User: The target is a putative synaptobrevin/VAMP-like protein from the tick Ixodes ricinus.

Target sequence: MGPIEYVAVARGTVVLVSHQETGAHFDYLVEDVLRDIPTGAEFKTTRPRGGFTFHLLVGGDLVFVCATSPDASLHVAFQCLAQVKERFLLGSLPVRAQVAEQHELDRDFGSVAAEIMSRCNEGQSKES

Starting binder sequence: MRLSRTVRNGDYDISLAVWNNPDNPRQLIAAAEIRDADGRLQRYLEALLPKDPGETPEEQAERILDGLEAAAAAPSLEEMVAGFYAVVAEASR

In silico complex, binder last:
């Protein structure tokens, strides 16, 4: 039961890969959140939506997203996103991301996203 | 170097800061944090900004903070955030 419940990588408003622990409709919420994010700059930002805090790490055309409980640590969330970004950029996925359709990369990266999310959540449980 | 300011706007507490990026000496980091009256985080923004060779880092940080502080005076949360984005976009040019 860690604070991070959803992780995704998007191009603009197109979610390329996601992983979630519950059956909530996170993709729907994240598309709404992504609609208002300016492009072309590198920044971190947060937005409350649907009872979650969405954390966004914006880098070029890609956005690395997670959703957490409202009181989750910003540091933990953005450290998780930094790990997701690092792993996503290591291989050939950035080239494919330029043309991939919604959820096309789930098979290629979904388990990695899940692993990172679990490890970041595990660290929080032990601190408690 | 770290320069910071706080602003109260209605029920919001806004914290603004600019500091040197420890990972890249050619960059500053600017941040804005908005909390509501209950202390709950409403919005956070952090951006990497190139240093302007025509200013000291301290001069640039004061100018960025002036812009962020002006944006923090907006009449709504959404307008404050739009203003923060505008300041960051201008400084990123």
């Amino acid at each position: 039961m860690g604070p991070i419940e959803y992780v995704a990588v998007a191009r603009g408003t197109v979610v390329l890969v996601s992983h979630q622990e519950t059956g909530a409709h996170f993709d729907y919420l994240v598309e709404d959140v992504l609609r208002d994010i300016p492009t072309g700059a590198e920044f971190k930002t947060t937005r409350p939506r649907g009872g979650f805090t969405f954390h966004l790490l914006v880098g070029g055309d890609l956005v690395f997203v997670c959703a957490t409980s409202p009181d989750a640590s910003l540091h933990v969330a953005f450290q998780c996103l930094a790990q997701v970004k690092e792993r996503f950029l290591l291989g050939s996925l950035p080239v494919r991301a330029q043309v991939a359709e919604q959820h096309e990369l789930d098979r290629d990266f979904g388990s990695v996203a899940a692993e990172i999310m679990s490890r970041c959540n595990e660290g929080q449980s032990k601190e408690s | 170097m770290r320069l910071s300011r706080t602003v109260r706007n209605g029920d919001y507490d806004i914290s603004l800061a600019v500091w040197n990026n420890p990972d890249n000496p050619r960059q500053l980091i600017a941040a804005a944090e908005i909390r509501d009256a209950d202390g709950r985080l409403q919005r956070y923004l952090e951006a990497l900004l190139p240093k302007d060779p025509g200013e000291t880092p301290e001069e640039q940080a004061e100018r960025i903070l002036d812009g962020l502080e002006a944006a923090a005076a907006a009449p709504s949360l959404e307008e404050m955030v739009a203003g923060f984005y505008a300041v960051v976009a201008e400084a990123s040019r």

Structures and binding effects here are computed, not measured in any experiment.

With the starting design as the baseline, what do p.Arg43Glu, p.Tyr44Ser and p.Ala47Asp do together?

Reply: All three sit on the binder's strand 4. Arg43 lies against the target's Arg47, a like charge. Tyr44 packs on the target's Thr46 and Leu74, and its backbone hydrogen-bonds to Thr45 and Thr46. Ala47 only grazes the target's Glu42 and Phe43. The mutant is predicted to bind far worse, so the baseline stays. The model finds no reliable placement for the new residues. Ser44 is small and polar, probably a poor replacement for an aromatic ring beside Leu74, but the three effects can't be separated.

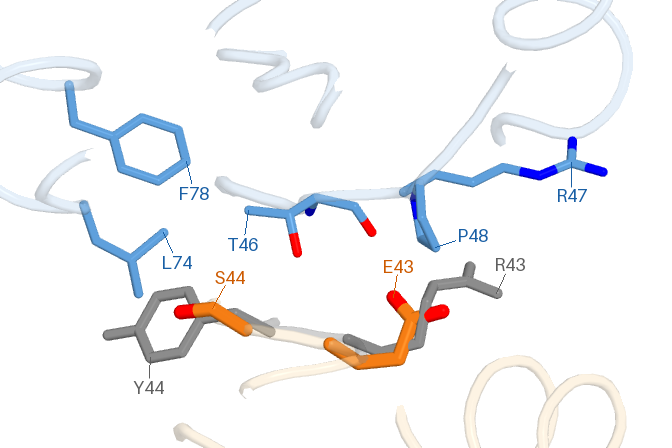
Binder substitutions p.Tyr44Ser and p.Arg43Glu laid onto the earlier pose, old side chains gray, new ones orange, and target residues Thr46, Arg47, Pro48, Leu74 and Phe78 blue. In every panel, a dashed line is a polar contact in that particular model; the text goes by what most predictions agree on, which may be fewer bonds.

User: And p.Leu41Pro, p.Tyr44Val and p.Glu46Met?

Reply: Leu41, in the loop before strand 4, packs on the target's Leu74. Tyr44 has the contacts just described. Glu46 pairs backbone to backbone with the target's Lys44 and forms a salt bridge with it. Predicted affinity decreases sharply, and the baseline is kept. Again no dependable pose emerges. Val44 is smaller and not aromatic, and Met46 has no charge to offer Lys44; either could contribute.

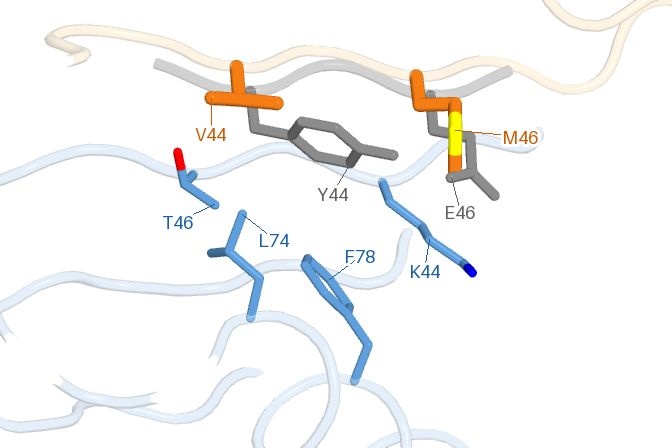
Binder substitutions p.Tyr44Val and p.Glu46Met near target residues Lys44, Thr46, Leu74 and Phe78.

User: What about p.Glu46Arg with p.Ala47Leu?

Reply: Here the salt bridge to the target's Lys44 is at stake, along with Ala47's light touch on Glu42 and Phe43. The pair is expected to reduce affinity greatly, leaving the baseline unchanged. The modelled interface is too uncertain to read new contacts from. Arg46 would bring a positive charge up to a positive lysine, a likely source of repulsion, though the bulkier Leu47 may also matter.

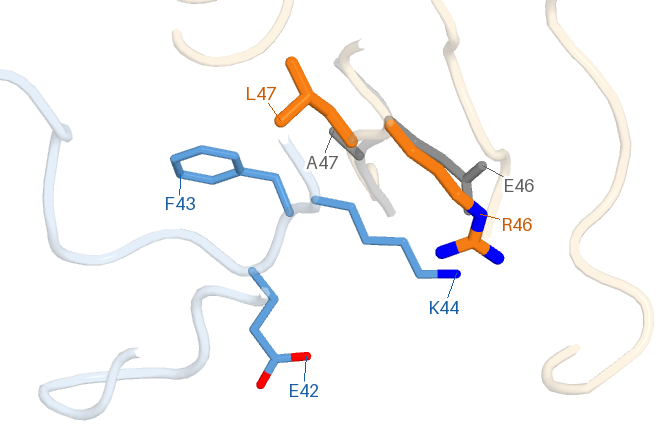
Binder substitutions p.Glu46Arg and p.Ala47Leu laid onto the earlier pose, near target residues Glu42, Phe43 and Lys44.

User: Now a single substitution, p.Tyr44Phe.

Reply: This removes only the hydroxyl from the ring that packs on the target's Thr46 and Leu74. The predicted effect is strongly positive, and Phe44 is carried into the new baseline. The backbone hydrogen bonds to Thr45 and Thr46 remain, while the ring now also packs on the target's Lys44 and Phe78. Elsewhere, binder Ala47 packs on Phe43, and Tyr85 reaches Asp36 and Ile37. A less polar ring probably suits the nonpolar Leu74 and Phe78 better.

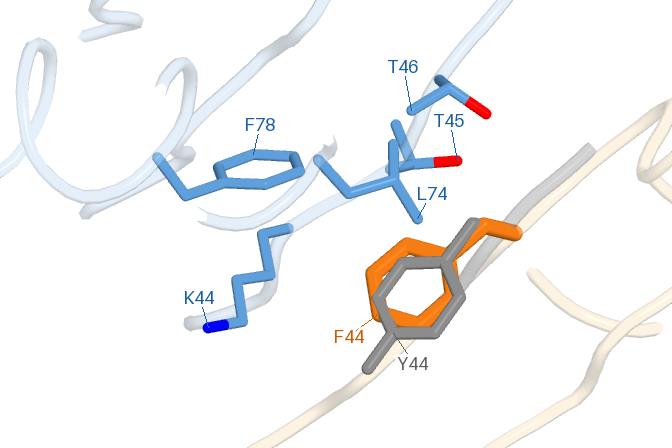
Binder substitution p.Tyr44Phe near target residues Lys44, Thr45, Thr46, Leu74 and Phe78.

User: On that baseline, how do p.Leu45Met, p.Glu46Ile and p.Leu48Gln fare?

Reply: Leu45 packs on the target's Phe43, Glu46 holds Lys44, and Leu48 pairs by backbone with Glu42 and packs on it. The mutant shows a large predicted loss and is not adopted. Met45 merely brushes Phe43, Lys44 and Thr45. Ile46 keeps the backbone pairing but not the salt bridge, and Gln48 keeps its pairing without the packing. Binder Phe44 also loses its backbone pairing with Thr46. Loss of the charge at 46 is one plausible cause among several.

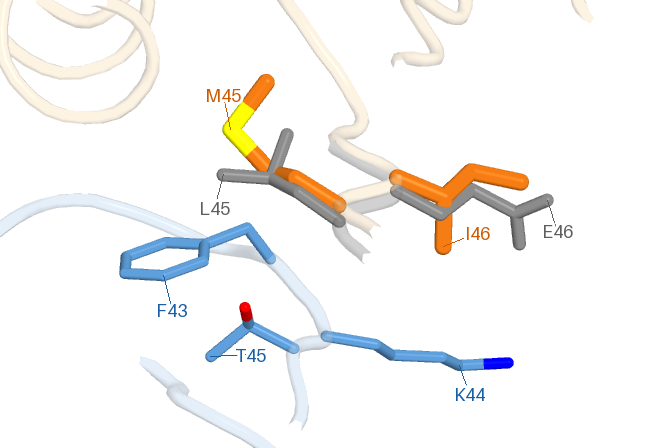
Binder substitutions p.Glu46Ile and p.Leu45Met near target residues Phe43, Lys44 and Thr45.

User: Does p.Glu46Val alone tell us more?

Reply: It isolates the position where Glu46 pairs with, packs on and forms a salt bridge to the target's Lys44. Alone, it is predicted to bind much worse, so Glu46 stays in the baseline. Val46 retains the backbone pairing and the packing; the salt bridge is gone. Phe44 also loses its backbone pairing with Thr46, and Tyr85 its hydrogen bond to Thr45. The likely reason is that valine cannot answer the lysine's positive charge.

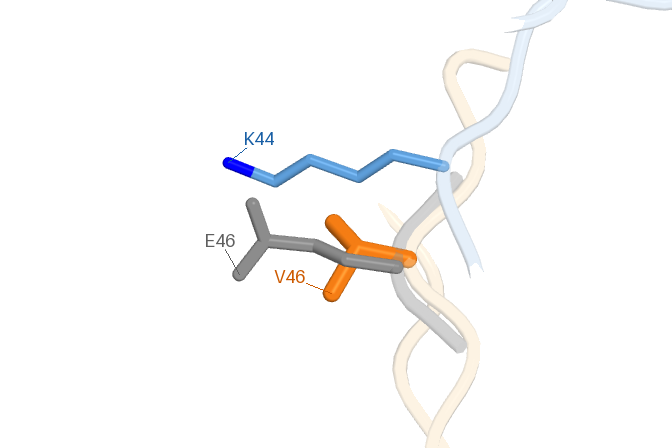
Binder substitution p.Glu46Val near target residue Lys44.

User: Next, p.Phe44Val, p.Leu45Arg and p.Tyr85Phe.

Reply: Phe44 packs on the target's Lys44, Thr46, Leu74 and Phe78, and Leu45 on Phe43. Tyr85, on helix 2, packs on Asp36, Ile37, Pro38, Phe43 and Thr45 and hydrogen-bonds to Thr45. Together the changes bring a severe drop in predicted affinity; the baseline holds. No trustworthy pose is left to compare. A charged Arg45 probably suits Phe43 poorly, and Val44 gives up an aromatic ring, but neither can be blamed alone.

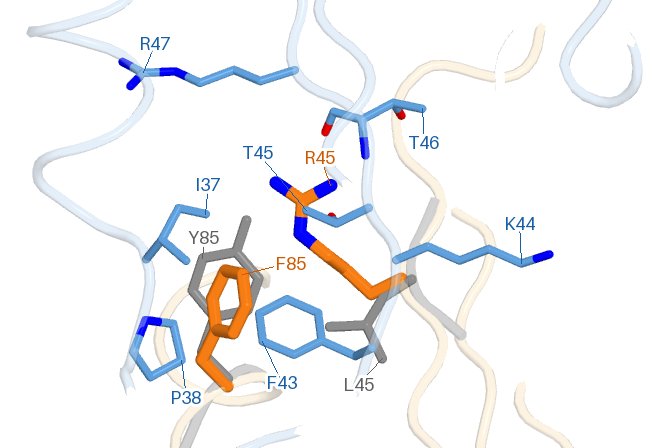
Binder substitutions p.Tyr85Phe and p.Leu45Arg laid onto the earlier pose, near target residues Ile37, Pro38, Phe43, Lys44, Thr45, Thr46 and Arg47.

User: Would p.Glu46Asp, which keeps the negative charge, behave differently from valine?

Reply: The residue being replaced has the same three links to the target's Lys44. The predicted effect is strongly negative, and glutamate is retained. Asp46 still pairs and packs with Lys44, but the salt bridge disappears, as does the hydrogen bond from Arg43's side chain to the backbone of Thr46. Aspartate is shorter, so its charge probably doesn't reach the lysine as well.

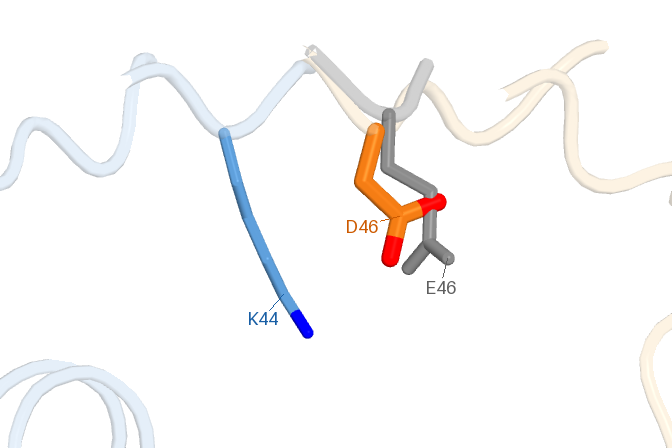
Binder substitution p.Glu46Asp near target residue Lys44.

User: Then p.Arg43Leu, p.Phe44Trp and p.Tyr85His together?

Reply: Arg43 hydrogen-bonds to the backbone of the target's Thr46 but sits against the like-charged Arg47. Phe44 and Tyr85 have the contacts already given. This mutant is predicted to bind better, and all three substitutions enter the baseline. Trp44 adds packing on Thr45 and keeps its hold on Lys44, Thr46, Leu74 and Phe78. His85 packs on Pro38 and Phe43 and hydrogen-bonds to Arg47, while Leu43 makes only light contact. Glu46 loses its salt bridge in this pose, keeping the backbone pairing. The larger aromatic surface at 44 may help, but the gain belongs to the set.

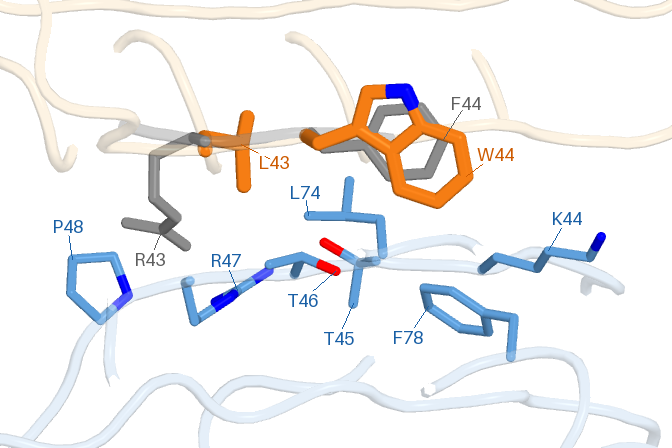
Binder substitutions p.Phe44Trp and p.Arg43Leu near target residues Lys44, Thr45, Thr46, Arg47, Pro48, Leu74 and Phe78.

User: From there, p.Leu45Ala, p.Leu48Lys and p.His85Gln?

Reply: Leu45 packs on the target's Phe43, Leu48 pairs by backbone with Glu42, and His85 contacts Pro38, Phe43 and Arg47. The combination is expected to reduce affinity, and the baseline is unchanged. Ala45 shifts to Thr45, Lys48 has no lasting contact, and Gln85 keeps only Pro38. Leu43 does now pack on Arg47. With a smaller residue at 45 and no ring at 85, Phe43 is probably less well covered.

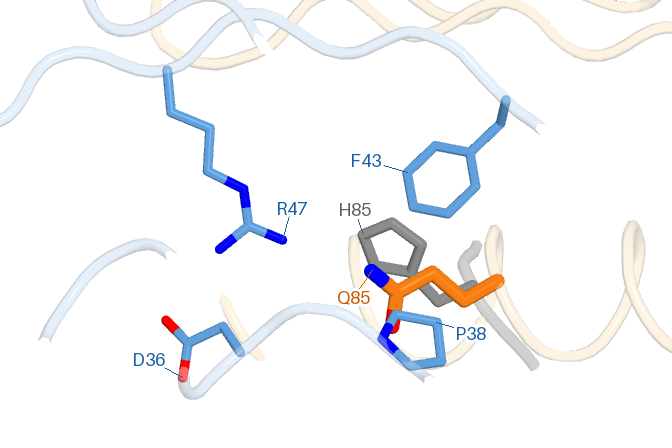
Binder substitution p.His85Gln near target residues Asp36, Pro38, Phe43 and Arg47.

User: What does p.Leu41Lys do alone?

Reply: Leu41 packs on the target's Leu74. Swapping it for lysine gives a predicted loss, so leucine stays. Lys41 has only glancing contact with Thr46, Pro48 and Leu74, although Leu43 gains packing on Arg47. A charged side chain is probably a poorer partner for the nonpolar Leu74.

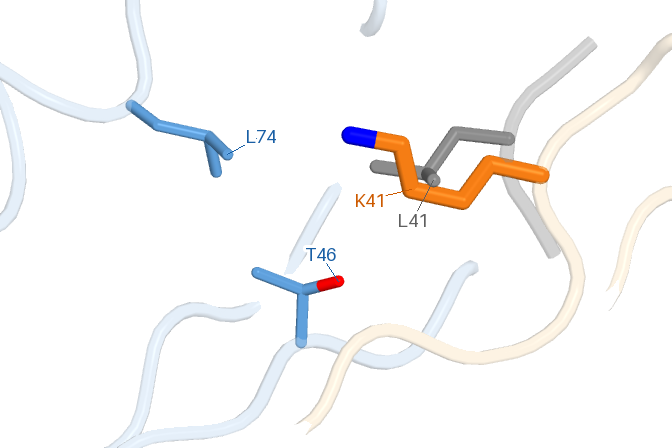
Binder substitution p.Leu41Lys near target residues Thr46 and Leu74.

User: And p.Asn20Asp with p.Ala32Met, away from the interface?

Reply: These lie on strands 2 and 3, and neither original residue has a steady target contact. The pair is predicted to bind worse and is left out of the baseline. Neither new residue touches the target either. His85 loses its hydrogen bond to Arg47, yet Glu46 regains its salt bridge with Lys44. The contacts don't explain the loss.

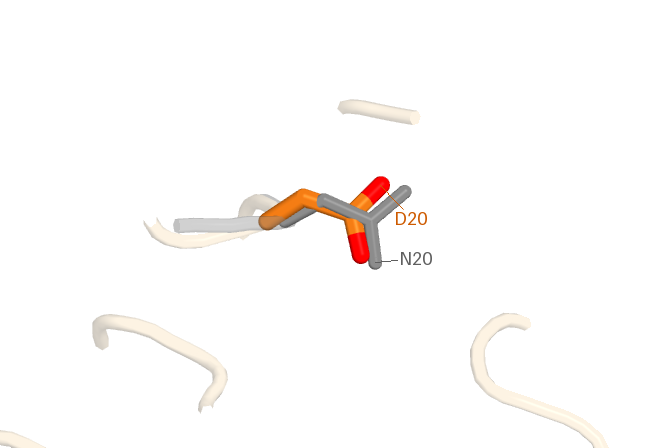
Binder substitution p.Asn20Asp, with the old binder laid onto the new pose and no target residue close enough to be drawn.

User: Try p.Leu43Gln.

Reply: Leu43 lightly touches the target's Thr45, Thr46 and Arg47. Predicted affinity is essentially unchanged, and the baseline keeps leucine. Gln43 packs on Arg47, and binder Glu78 forms a salt bridge with that arginine while sitting near the like-charged Asp36. Against this, Leu45 moves from Phe43 to Thr45 and His85 loses its hydrogen bond to Arg47. These gains and losses may roughly cancel.

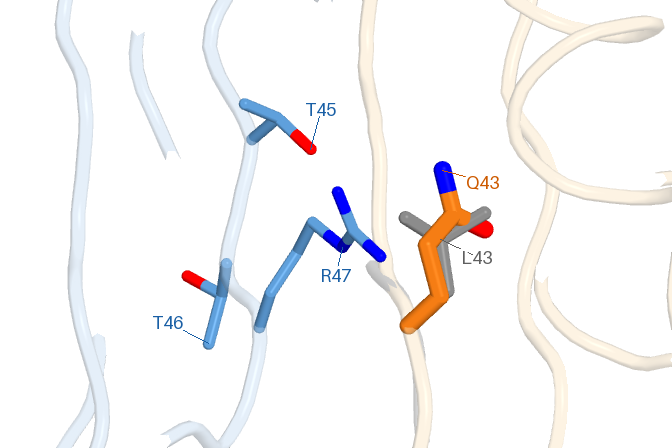
Binder substitution p.Leu43Gln near target residues Thr45, Thr46 and Arg47.

User: How about p.Leu45Ile, p.Glu46Pro and p.Ala47Pro?

Reply: They replace Leu45's packing on the target's Phe43, Glu46's backbone pairing with Lys44, and Ala47's slight contact with Glu42 and Phe43. The result is a large predicted loss; the baseline stands. The model can't place the altered strand reliably. Proline is generally a poor fit for backbone pairing, a likely problem at 46, though the changes were not tested apart.

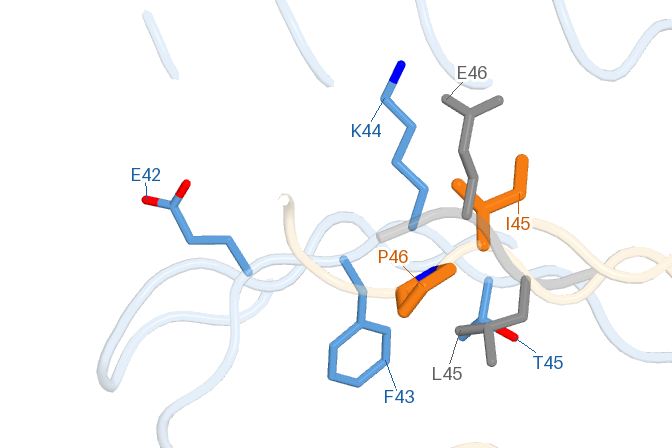
Binder substitutions p.Leu45Ile and p.Glu46Pro laid onto the earlier pose, near target residues Glu42, Phe43, Lys44 and Thr45.

User: And p.Leu45Tyr, p.Glu46Leu and p.Ala47Gly at the same three positions?

Reply: The same contacts are at risk. This mutant, too, is predicted to bind far worse, and nothing is carried forward. With no settled pose, the contacts can't say why. Leu46 does lack a negative charge for the target's Lys44, but Tyr45 and Gly47 could be equally responsible.

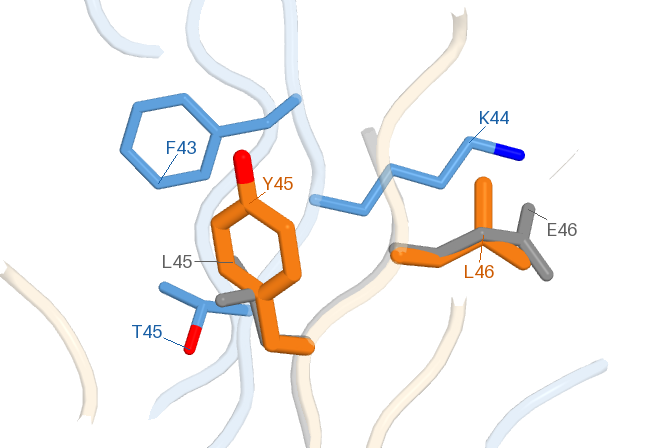
Binder substitutions p.Glu46Leu and p.Leu45Tyr near target residues Phe43, Lys44 and Thr45.

User: What of p.Trp44Tyr plus p.Glu46Tyr?

Reply: Trp44 packs on the target's Lys44, Thr45, Thr46, Leu74 and Phe78, while Glu46 pairs by backbone with Lys44. Predicted affinity decreases, so the baseline keeps both. Tyr44 preserves the backbone bonds and most of the packing but loses Lys44; Tyr46 packs on that lysine instead. The smaller, more polar ring at 44 may be a drawback, as may the missing charge at 46.

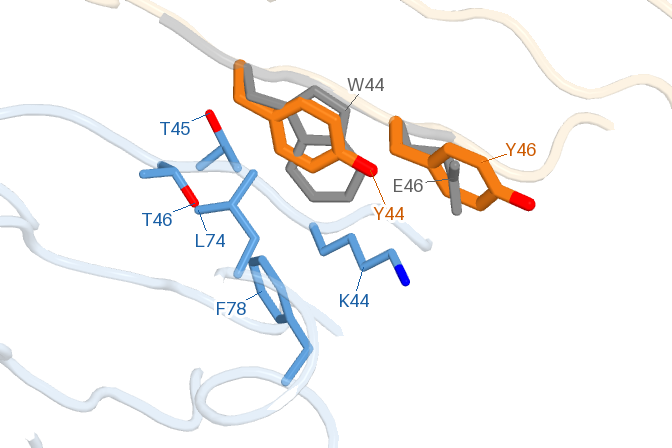
Binder substitutions p.Trp44Tyr and p.Glu46Tyr near target residues Lys44, Thr45, Thr46, Leu74 and Phe78.

User: Now p.Ala31Met and p.Leu48Pro.

Reply: Ala31, on strand 3, has no steady target contact, and Leu48 pairs by backbone with the target's Glu42. The pair is expected to enhance affinity, and both substitutions join the baseline. Pro48 packs on Glu42 but gives up the backbone pairing, Met31 stays clear of the target, and Leu41 loses its packing on Leu74. These contacts don't account for the gain, nor show which substitution provides it.

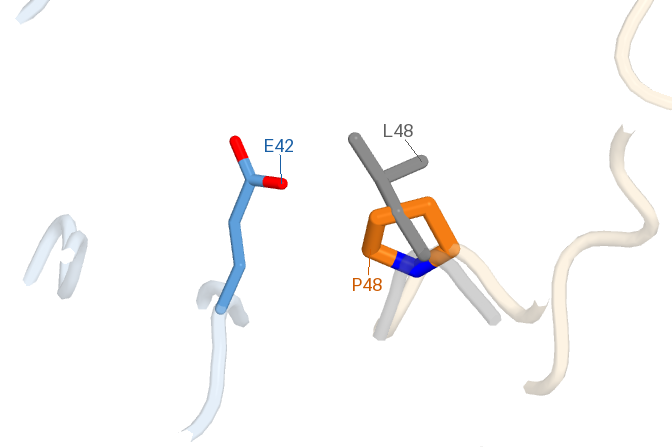
Binder substitution p.Leu48Pro near target residue Glu42.

User: And p.Gln42Met, p.Leu43Ile and p.Glu46Arg on top of that?

Reply: Gln42 skims the target's Thr46, Arg47 and Pro48, Leu43 has light contacts nearby, and Glu46 pairs with Lys44. The set brings a predicted loss, and the baseline is kept. Met42 still skims Thr46 and Pro48, Ile43 packs on Arg47, and Trp44 gains a backbone hydrogen bond to Thr46. Arg46 keeps its pairing, but its positive charge beside Lys44 is a likely liability.

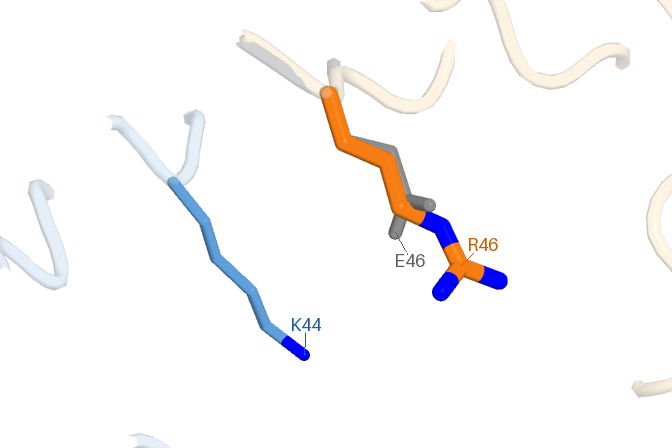
Binder substitution p.Glu46Arg near target residue Lys44.

User: Which design is best overall, and what does this target want from a binder?

Reply: The best is the mutant that added Met31 and Pro48. It also carries Leu43, Trp44 and His85, and is predicted to bind far better than the starting design.

Final binder sequence: MRLSRTVRNGDYDISLAVWNNPDNPRQLIAMAEIRDADGRLQLWLEAPLPKDPGETPEEQAERILDGLEAAAAAPSLEEMVAGFHAVVAEASR

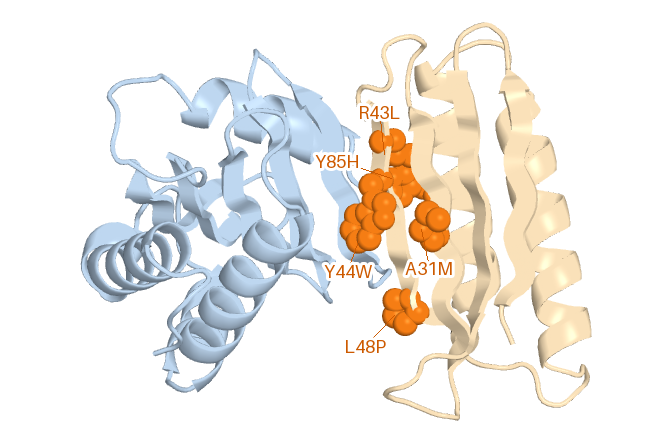
The whole final complex, with the target pale blue, the binder pale orange, and side chains that differ from the start shown as orange spheres.

The predictions favor a strand 4 that pairs with the target's Lys44 and Thr46, supported by the preceding loop and helix 2. Position 44 matters most clearly: it wants a large, weakly polar aromatic ring against Leu74 and Phe78. Phenylalanine beats tyrosine in a direct comparison; tryptophan comes in with a further gain, though not alone. Serine and valine appear only in failing sets.

Position 46 favors glutamate facing Lys44. Valine and aspartate each fail alone, and every other replacement sits in a losing set. Still, the best pose lacks the salt bridge, so that contact cannot be the whole story. Arginine there is best avoided.

Leucine is favored at 41, where lysine alone does worse, and at 45 against Phe43, where the evidence comes only from combinations. Small Ala47 is also best left alone, with the same caution. Position 43 is more forgiving: leucine and glutamine come out about equal. At 85, histidine sits in the best design, touching Pro38, Phe43 and Arg47, but its own share is untested. So is that of Pro48 or Met31. Finally, substitutions far from the target are not automatically harmless, as the Asp20 and Met32 pair suggests.